# Mutating a nanobody against a DUF4406 protein

The target is a DUF4406 domain-containing protein from Comamonadaceae.

Target sequence: MSGRIYIAGPMTGLPDLNFPAFHAEAQRLRAAGWHVENPAEINPDPAAGWEACMRKDIARLVLCDAICLLPGWSRSRGASIEHFVAVHLGLAVIYHEPPTAQALQFSRSI

Starting nanobody, numbered sequentially along the chain: EVQLVESGGGLVQAGGSLRLSCVASGITVINANMAWYRQPPGNERDWVATIARRAIIYADSVKGRFTVSRDNAKNTLYLQMNSLEPEDTATYYCWDALHEIWGQGTLVTVSS

Predicted starting complex, target first:
Amino acid sequence: MSGRIYIAGPMTGLPDLNFPAFHAEAQRLRAAGWHVENPAEINPDPAAGWEACMRKDIARLVLCDAICLLPGWSRSRGASIEHFVAVHLGLAVIYHEPPTAQALQFSRSI
Amino acid sequence: EVQLVESGGGLVQAGGSLRLSCVASGITVINANMAWYRQPPGNERDWVATIARRAIIYADSVKGRFTVSRDNAKNTLYLQMNSLEPEDTATYYCWDALHEIWGQGTLVTVSS
């Protein structure tokens, strides 16, 4: 039985804020039976401020059973924060790309 | 010092079974956020399964064939692999999310 999963990944500076990648992953996870928390659906307005979006995102994340990390997450401040929270709250962690030690160290520095 | 040591790999015929072990030291496996990954020859490391306090999750390619479990007394994470296929040939790695550490890997070869 699948539970609730949060999608984390880079948005800022990418084409279309990387929304297509988030939506594709949400579709895949829903087809697998997950209840998906998708930041591109939580915060669809690109004009909303970063802090306001992060507040909504973290509120959803902390109720999840799992986090799914898209490629490039370690170079995103928002995704790095969410990853740190998820690990320390004991959420199951799924990486699309297993992190290198360098990527993990970089994610902690930003 | 946190250390993860995998074992139990080897050569097995298609349709066979193997159980991999990941012995942890410096941490306890109880409620730990841990995972199995695999790296097929010449390919990238792919996620296999994750076990955390409230969830056990499997990649679609292994659902129904692989099972993750813990033995708290032996401080060991297991991967029971059944109905093995040649495509399961890979080096299998244990991962601990909190300490961000990999084991050294154990090679599984599935012959046809």
């Amino acid at each position: 039985m699948s539970g609730r999963i949060y999608i984390a990944g880079p948005m800022t500076g990418l084409p279309d804020l990387n929304f297509p990648a988030f939506h594709a992953e949400a579709q895949r996870l829903r087809a697998a039976g997950w209840h998906v928390e998708n930041p591109a659906e939580i915060n669809p307005d690109p004009a909303a401020g970063w802090e306001a979006c992060m507040r909504k995102d973290i509120a959803r994340l902390v109720l999840c059973d799992a986090i799914c990390l898209l490629p490039g997450w370690s170079r995103s401040r928002g995704a790095s924060i969410e990853h740190f929270v998820a690990v320390h709250l004991g959420l199951a962690v799924i990486y699309h790309e297993p992190p290198t030690a360098q990527a993990l160290q970089f994610s902690r520095s930003i | 010092e946190v250390q993860l040591v995998e074992s139990g790999g080897g050569l097995v015929q298609a349709g066979g079974s193997l159980r991999l072990s990941c012995v942890a030291s410096g941490i306890t496996v109880i409620n730990a956020n841990m995972a199995w990954y695999r790296q097929p020859p010449g390919n990238e490391r792919d996620w296999v399964a994750t076990i955390a306090r409230r969830a056990i999750i499997y990649a679609d390619s292994v659902k129904g064939r692989f099972t993750v479990s813990r033995d708290n007394a032996k401080n060991t994470l297991y991967l029971q692999m059944n109905s093995l296929e040649p495509e399961d040939t890979a080096t299998y790695y244990c991962w601990d999310a909190l300490h961000e550490i990999w084991g050294q890997g154990t090679l599984v070869t599935v012959s046809s």

All structures and effects on binding are computed, not measured.

## Trial 1: N33H

Q: Binder Asn33, in CDR1, hydrogen-bonds to the backbone of target Leu91. Is N33H a help, a hindrance, or neither for binding?

A: A large predicted hindrance. No reliable complex emerges; histidine's ring may not reproduce the amide's bonding geometry.

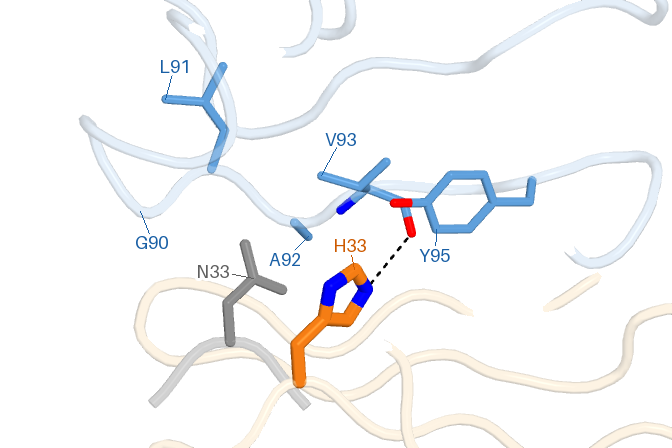
N33H near target Leu91, with the old side chain gray, the new one orange and target residues blue. Here and below, any dashes link polar atoms that lie close in one sampled model; a bond that most other predictions lack is treated as absent in the text.

## Trial 2: T50F+A55G

Q: In CDR2, Thr50 touches target Ala92 and hydrogen-bonds to target Val93's backbone; binder Ala55 grazes Ala92. Does T50F+A55G improve binding, or is it a liability?

A: It is predicted to be a serious liability, with uncertain docking. Phenylalanine lacks the hydroxyl and glycine may loosen the loop, but their effects are not separated.

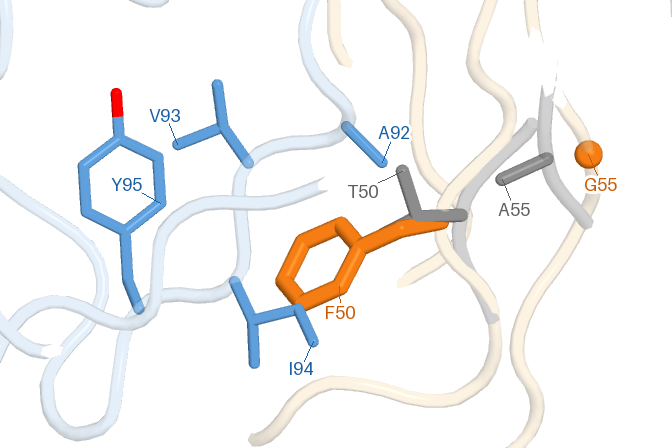
T50F+A55G laid onto the parent's pose, near target Ala92 and Val93.

## Trial 3: N33L+E100K

Q: Binder Asn33 bonds to target Leu91, while CDR3's Glu100 touches target Leu104 and forms a salt bridge with target Arg108. How does N33L+E100K change affinity?

A: It probably lowers it sharply, and the model finds no dependable placement. Leucine's side chain cannot hydrogen-bond, and lysine may repel Arg108.

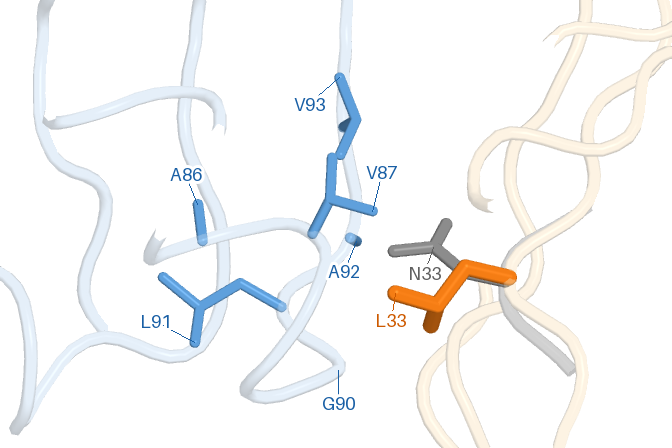
N33L laid onto the parent's pose, near target Leu91.

## Trial 4: W95I

Q: CDR3's Trp95 rests against target Tyr95, Pro99 and Leu104. Does binding rise after W95I?

A: No, predicted binding stays about flat, and the parent is kept. Isoleucine only grazes Tyr95, and binder Tyr37, Leu98 and Glu100 lose contact with target Pro98, His88 and Leu104, respectively. Gains may compensate: binder Asn33 meets target Val93, while binder Arg53 and Arg54 hydrogen-bond to the target backbone at Gly90 and Cys64.

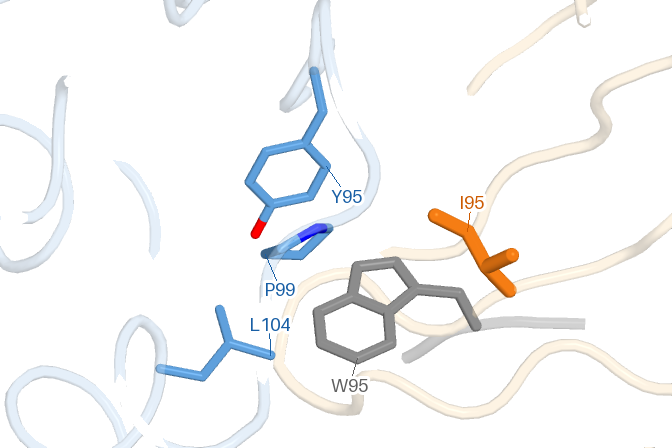
W95I near target Tyr95, Pro99 and Leu104.

## Trial 5: N33D+T50L

Q: Binder Asn33 and Thr50 bond to the target backbone at Leu91 and Val93. How does N33D+T50L look for binding?

A: Very poor; predicted binding collapses and docking is unresolved. Neither new side chain normally donates a hydrogen bond, so both links may fail.

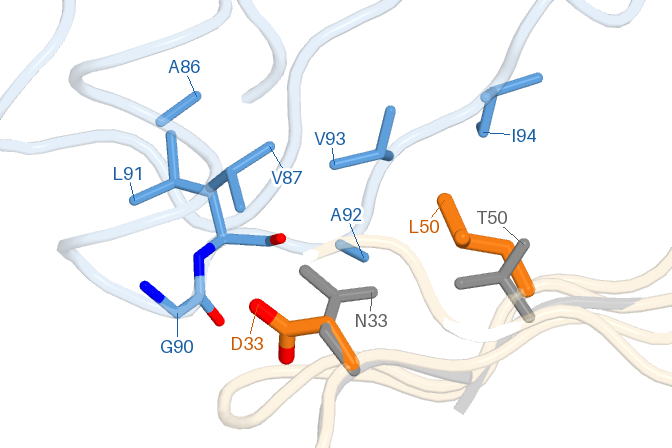
N33D+T50L laid onto the parent's pose, near target Leu91 and Val93.

## Trial 6: I57V+E100I

Q: CDR2's Ile57 lies against target Trp34 and Ile94, and binder Glu100 pairs with target Arg108. Is binding gained or reduced with I57V+E100I?

A: Reduced, in the prediction, with no trustworthy structure. Valine's shorter reach or the missing negative charge could be responsible.

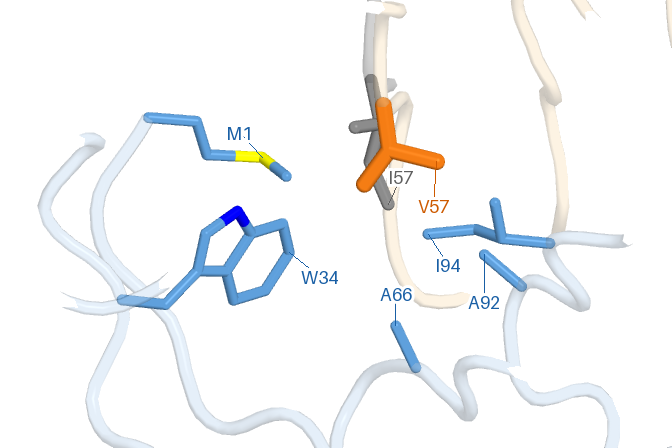
I57V near target Trp34 and Ile94.

## Trial 7: R53H+L98P

Q: CDR2's Arg53 brushes target Leu89 and Gly90; CDR3's Leu98 covers Val87 and His88 on a target helix. What is your verdict on R53H+L98P: help, hindrance, or neither?

A: A major predicted hindrance, leaving the placement uncertain. Proline may distort CDR3 and forfeit leucine's packing, though histidine could contribute.

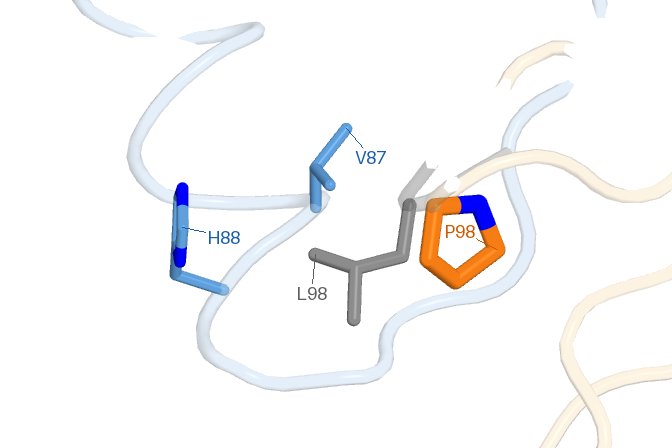
L98P near target Val87 and His88.

## Trial 8: A52Y

Q: CDR2's Ala52 sits against target Ala92. Does A52Y improve binding, or is it a liability?

A: It is a predicted liability. No convincing complex forms, perhaps because tyrosine cannot fit so close to the target strand.

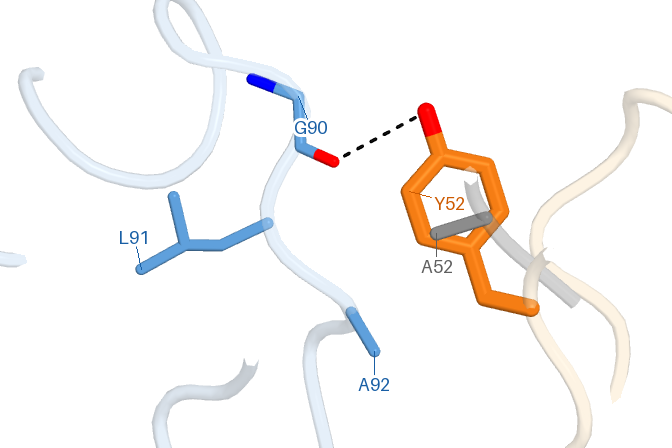
A52Y near target Gly90, Leu91 and Ala92.

## Trial 9: R53P+A55L

Q: Binder Arg53 skims target Leu89 and Gly90, and binder Ala55 skims target Ala92. How does R53P+A55L change affinity?

A: It raises predicted affinity greatly, and this design becomes the parent. Pro53 settles against Gly90, while Leu55 reaches target Trp34 and Asp65. Replacing glancing contacts with closer packing likely helps, and proline may stiffen CDR2, but neither mutation can take sole credit.

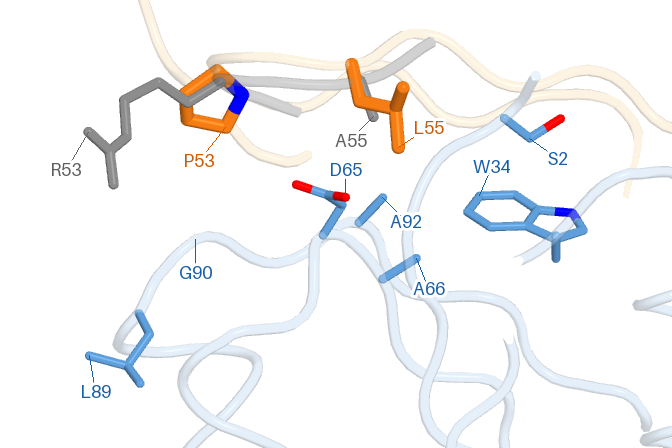
R53P+A55L near target Trp34, Asp65 and Gly90.

## Trial 10: P53K+E100M

Q: Binder Pro53 meets target Gly90; binder Glu100 contacts target Leu104 and Arg108. Does binding rise after P53K+E100M?

A: No, predicted binding falls. Lys53 makes no lasting contact, and binder Ile57 loses a contact with target Ala92. Met100 touches target His83, Leu104 and Ser107, apparently too little to offset those losses and the missing salt bridge.

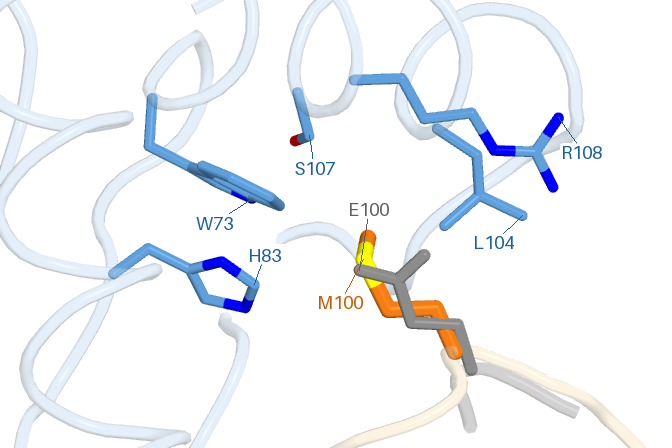
E100M near target His83, Leu104, Ser107 and Arg108.

## Trial 11: N33K+W95Y

Q: Binder Asn33 bonds to target Leu91, and binder Trp95 contacts target Tyr95, Pro99 and Leu104. How does N33K+W95Y look for binding?

A: Poor; modelled binding deteriorates severely, without a clear docking position. Since binder position 95 tolerates isoleucine in the starting design, lysine is the likelier cause, though unproven.

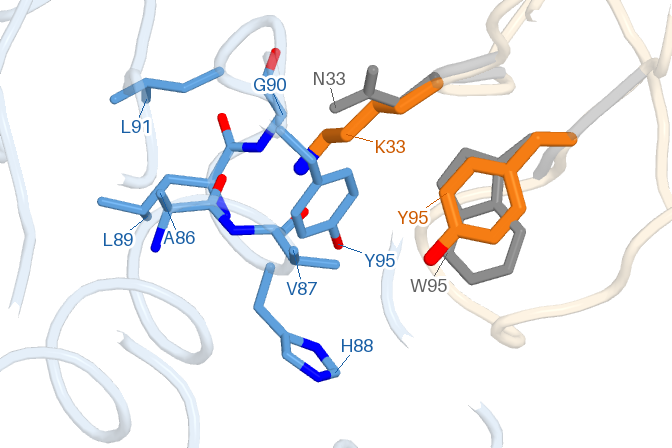
N33K+W95Y laid onto the parent's pose, near target Leu91 and Tyr95.

## Trial 12: L55M

Q: Binder Leu55 lies against target Trp34 and Asp65. Is binding gained or reduced with L55M?

A: Gained, by prediction, making this the parent. Met55 has the same partners, so the contacts alone do not explain the gain. Its flexible, sulfur-containing chain may fit the aromatic ring better.

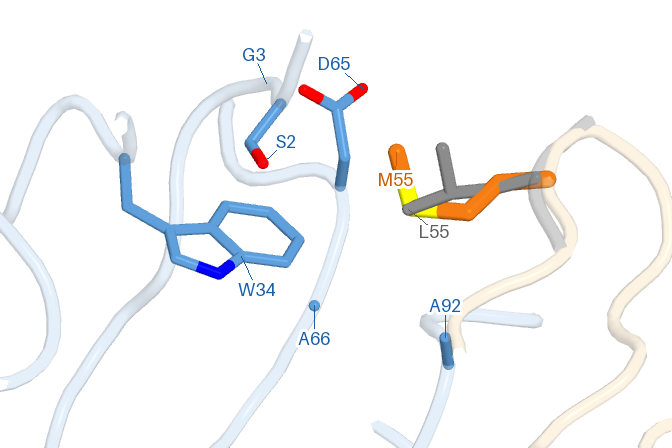
L55M near target Trp34 and Asp65.

## Trial 13: M55L+E100M

Q: Binder Met55 touches target Trp34 and Asp65, and binder Glu100 pairs with target Arg108. Would you call M55L+E100M a help, a hindrance, or neither?

A: A large computed hindrance. Leu55 keeps only Asp65, while Met100 meets target Trp73, His83 and Leu104. Losing the salt bridge probably compounds the return to leucine.

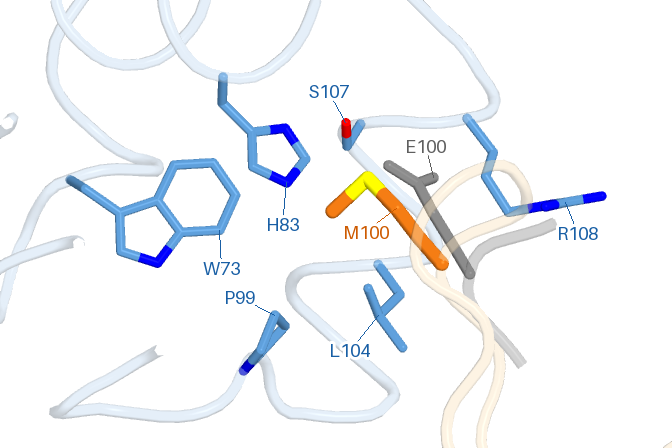
E100M near target Trp73, His83, Leu104 and Arg108.

## Trial 14: P53Q+I57Y

Q: Binder Pro53 touches target Gly90, and binder Ile57 now contacts target Trp34 and Ala92. Does P53Q+I57Y improve binding, or is it a liability?

A: It is a severe predicted liability, with no reliable arrangement. Glutamine may relax the loop, tyrosine may crowd the site, or both.

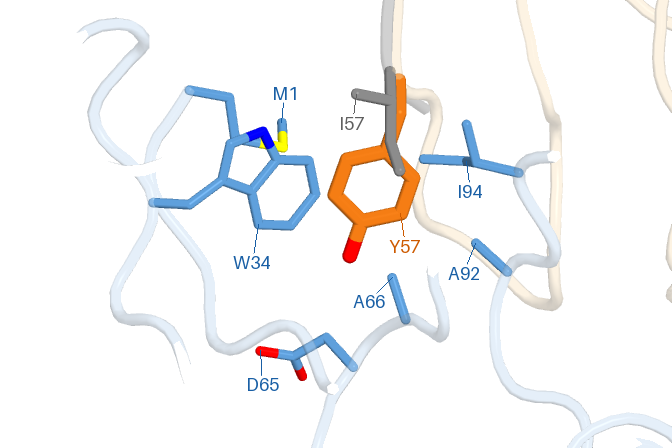
I57Y near target Trp34 and Ala92.

## Trial 15: N33Y+E100R

Q: Binder Asn33 bonds to target Leu91, and binder Glu100 pairs with target Arg108. How does N33Y+E100R change affinity?

A: It is expected to lower it greatly. Docking is uncertain; a bulky ring beside the target backbone and two facing arginines are both plausible causes.

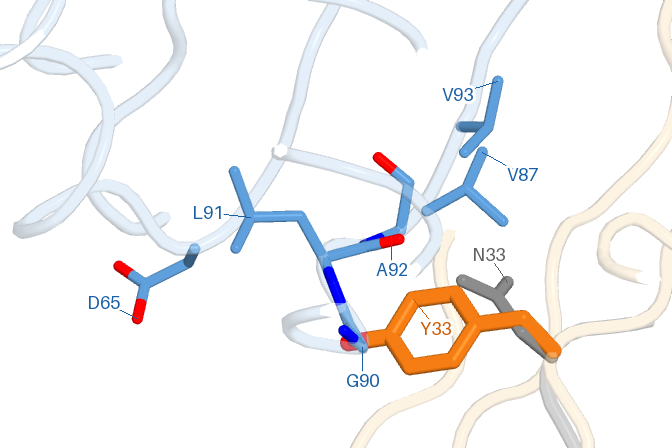
N33Y laid onto the parent's pose, near target Leu91.

## Trial 16: N33V+M55R

Q: Binder Asn33 bonds to target Leu91; binder Met55 rests on target Trp34 and Asp65. Does binding rise after N33V+M55R?

A: No, predicted binding falls steeply, and the complex is ill defined. Arginine could in principle pair with Asp65, but losing the amide's hydrogen bond or methionine's fit may outweigh that.

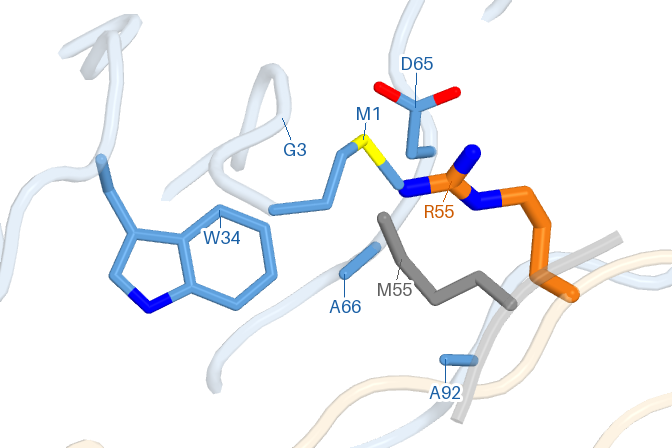
M55R near target Trp34 and Asp65.

## Trial 17: T50G

Q: Binder Thr50 touches target Ala92 and bonds to target Val93's backbone. How does T50G look for binding?

A: Poor; computed binding deteriorates sharply. Gly50 merely brushes Val93. In the binder framework, Tyr37 loses a hydrogen bond to target Tyr95's backbone, and Arg45 and Trp102 lose contact with target Pro98. Threonine therefore seems to help position the wider interface.

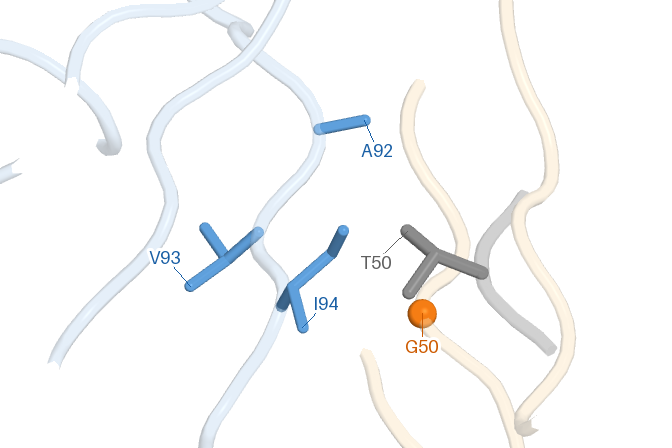
T50G near target Ala92, Val93 and Ile94.

## What this target wants from a binder

The best predicted design comes from trial 12. It carries R53P+A55M relative to the start and fares far better, with a confidently modelled interface.

Final sequence: EVQLVESGGGLVQAGGSLRLSCVASGITVINANMAWYRQPPGNERDWVATIAPRMIIYADSVKGRFTVSRDNAKNTLYLQMNSLEPEDTATYYCWDALHEIWGQGTLVTVSS

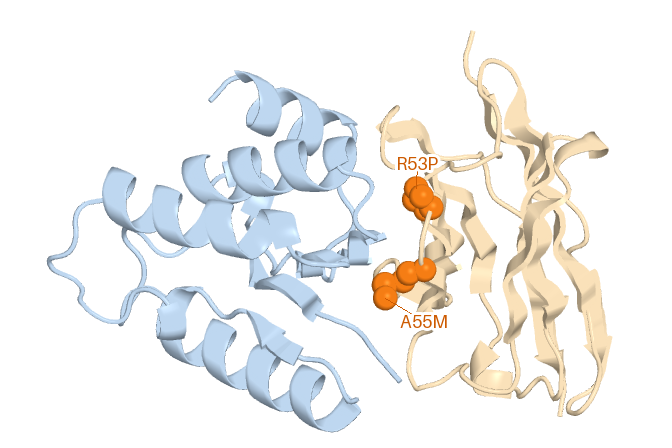
The final complex, with the target pale blue, the binder pale orange and the R53P+A55M side chains as orange spheres.

The predictions favor small hydrogen-bonding side chains, binder Asn33 and Thr50, along the target backbone at Leu91 and Val93. Every variant altering either fares far worse, though most carry a second mutation.

In CDR2, they favor small Ala52 against target Ala92, Pro53 against target Gly90, and nonpolar Met55 and Ile57 around target Trp34. In CDR3, they favor keeping hydrophobic Leu98 on target Val87 and His88, and acidic Glu100 opposite target Arg108. The evidence for binder positions 53, 57, 98 and 100 comes only from paired mutations.

Binder Trp95 appears more replaceable. Framework Tyr37, Arg45 and Trp102 surround target Pro98, and framework Trp47 meets target Ile94, but these positions are untested.

The predictions argue against removing the hydrogen bonds to the target backbone, crowding CDR2 with aromatic rings, or trading the salt bridge for a nonpolar or positive side chain.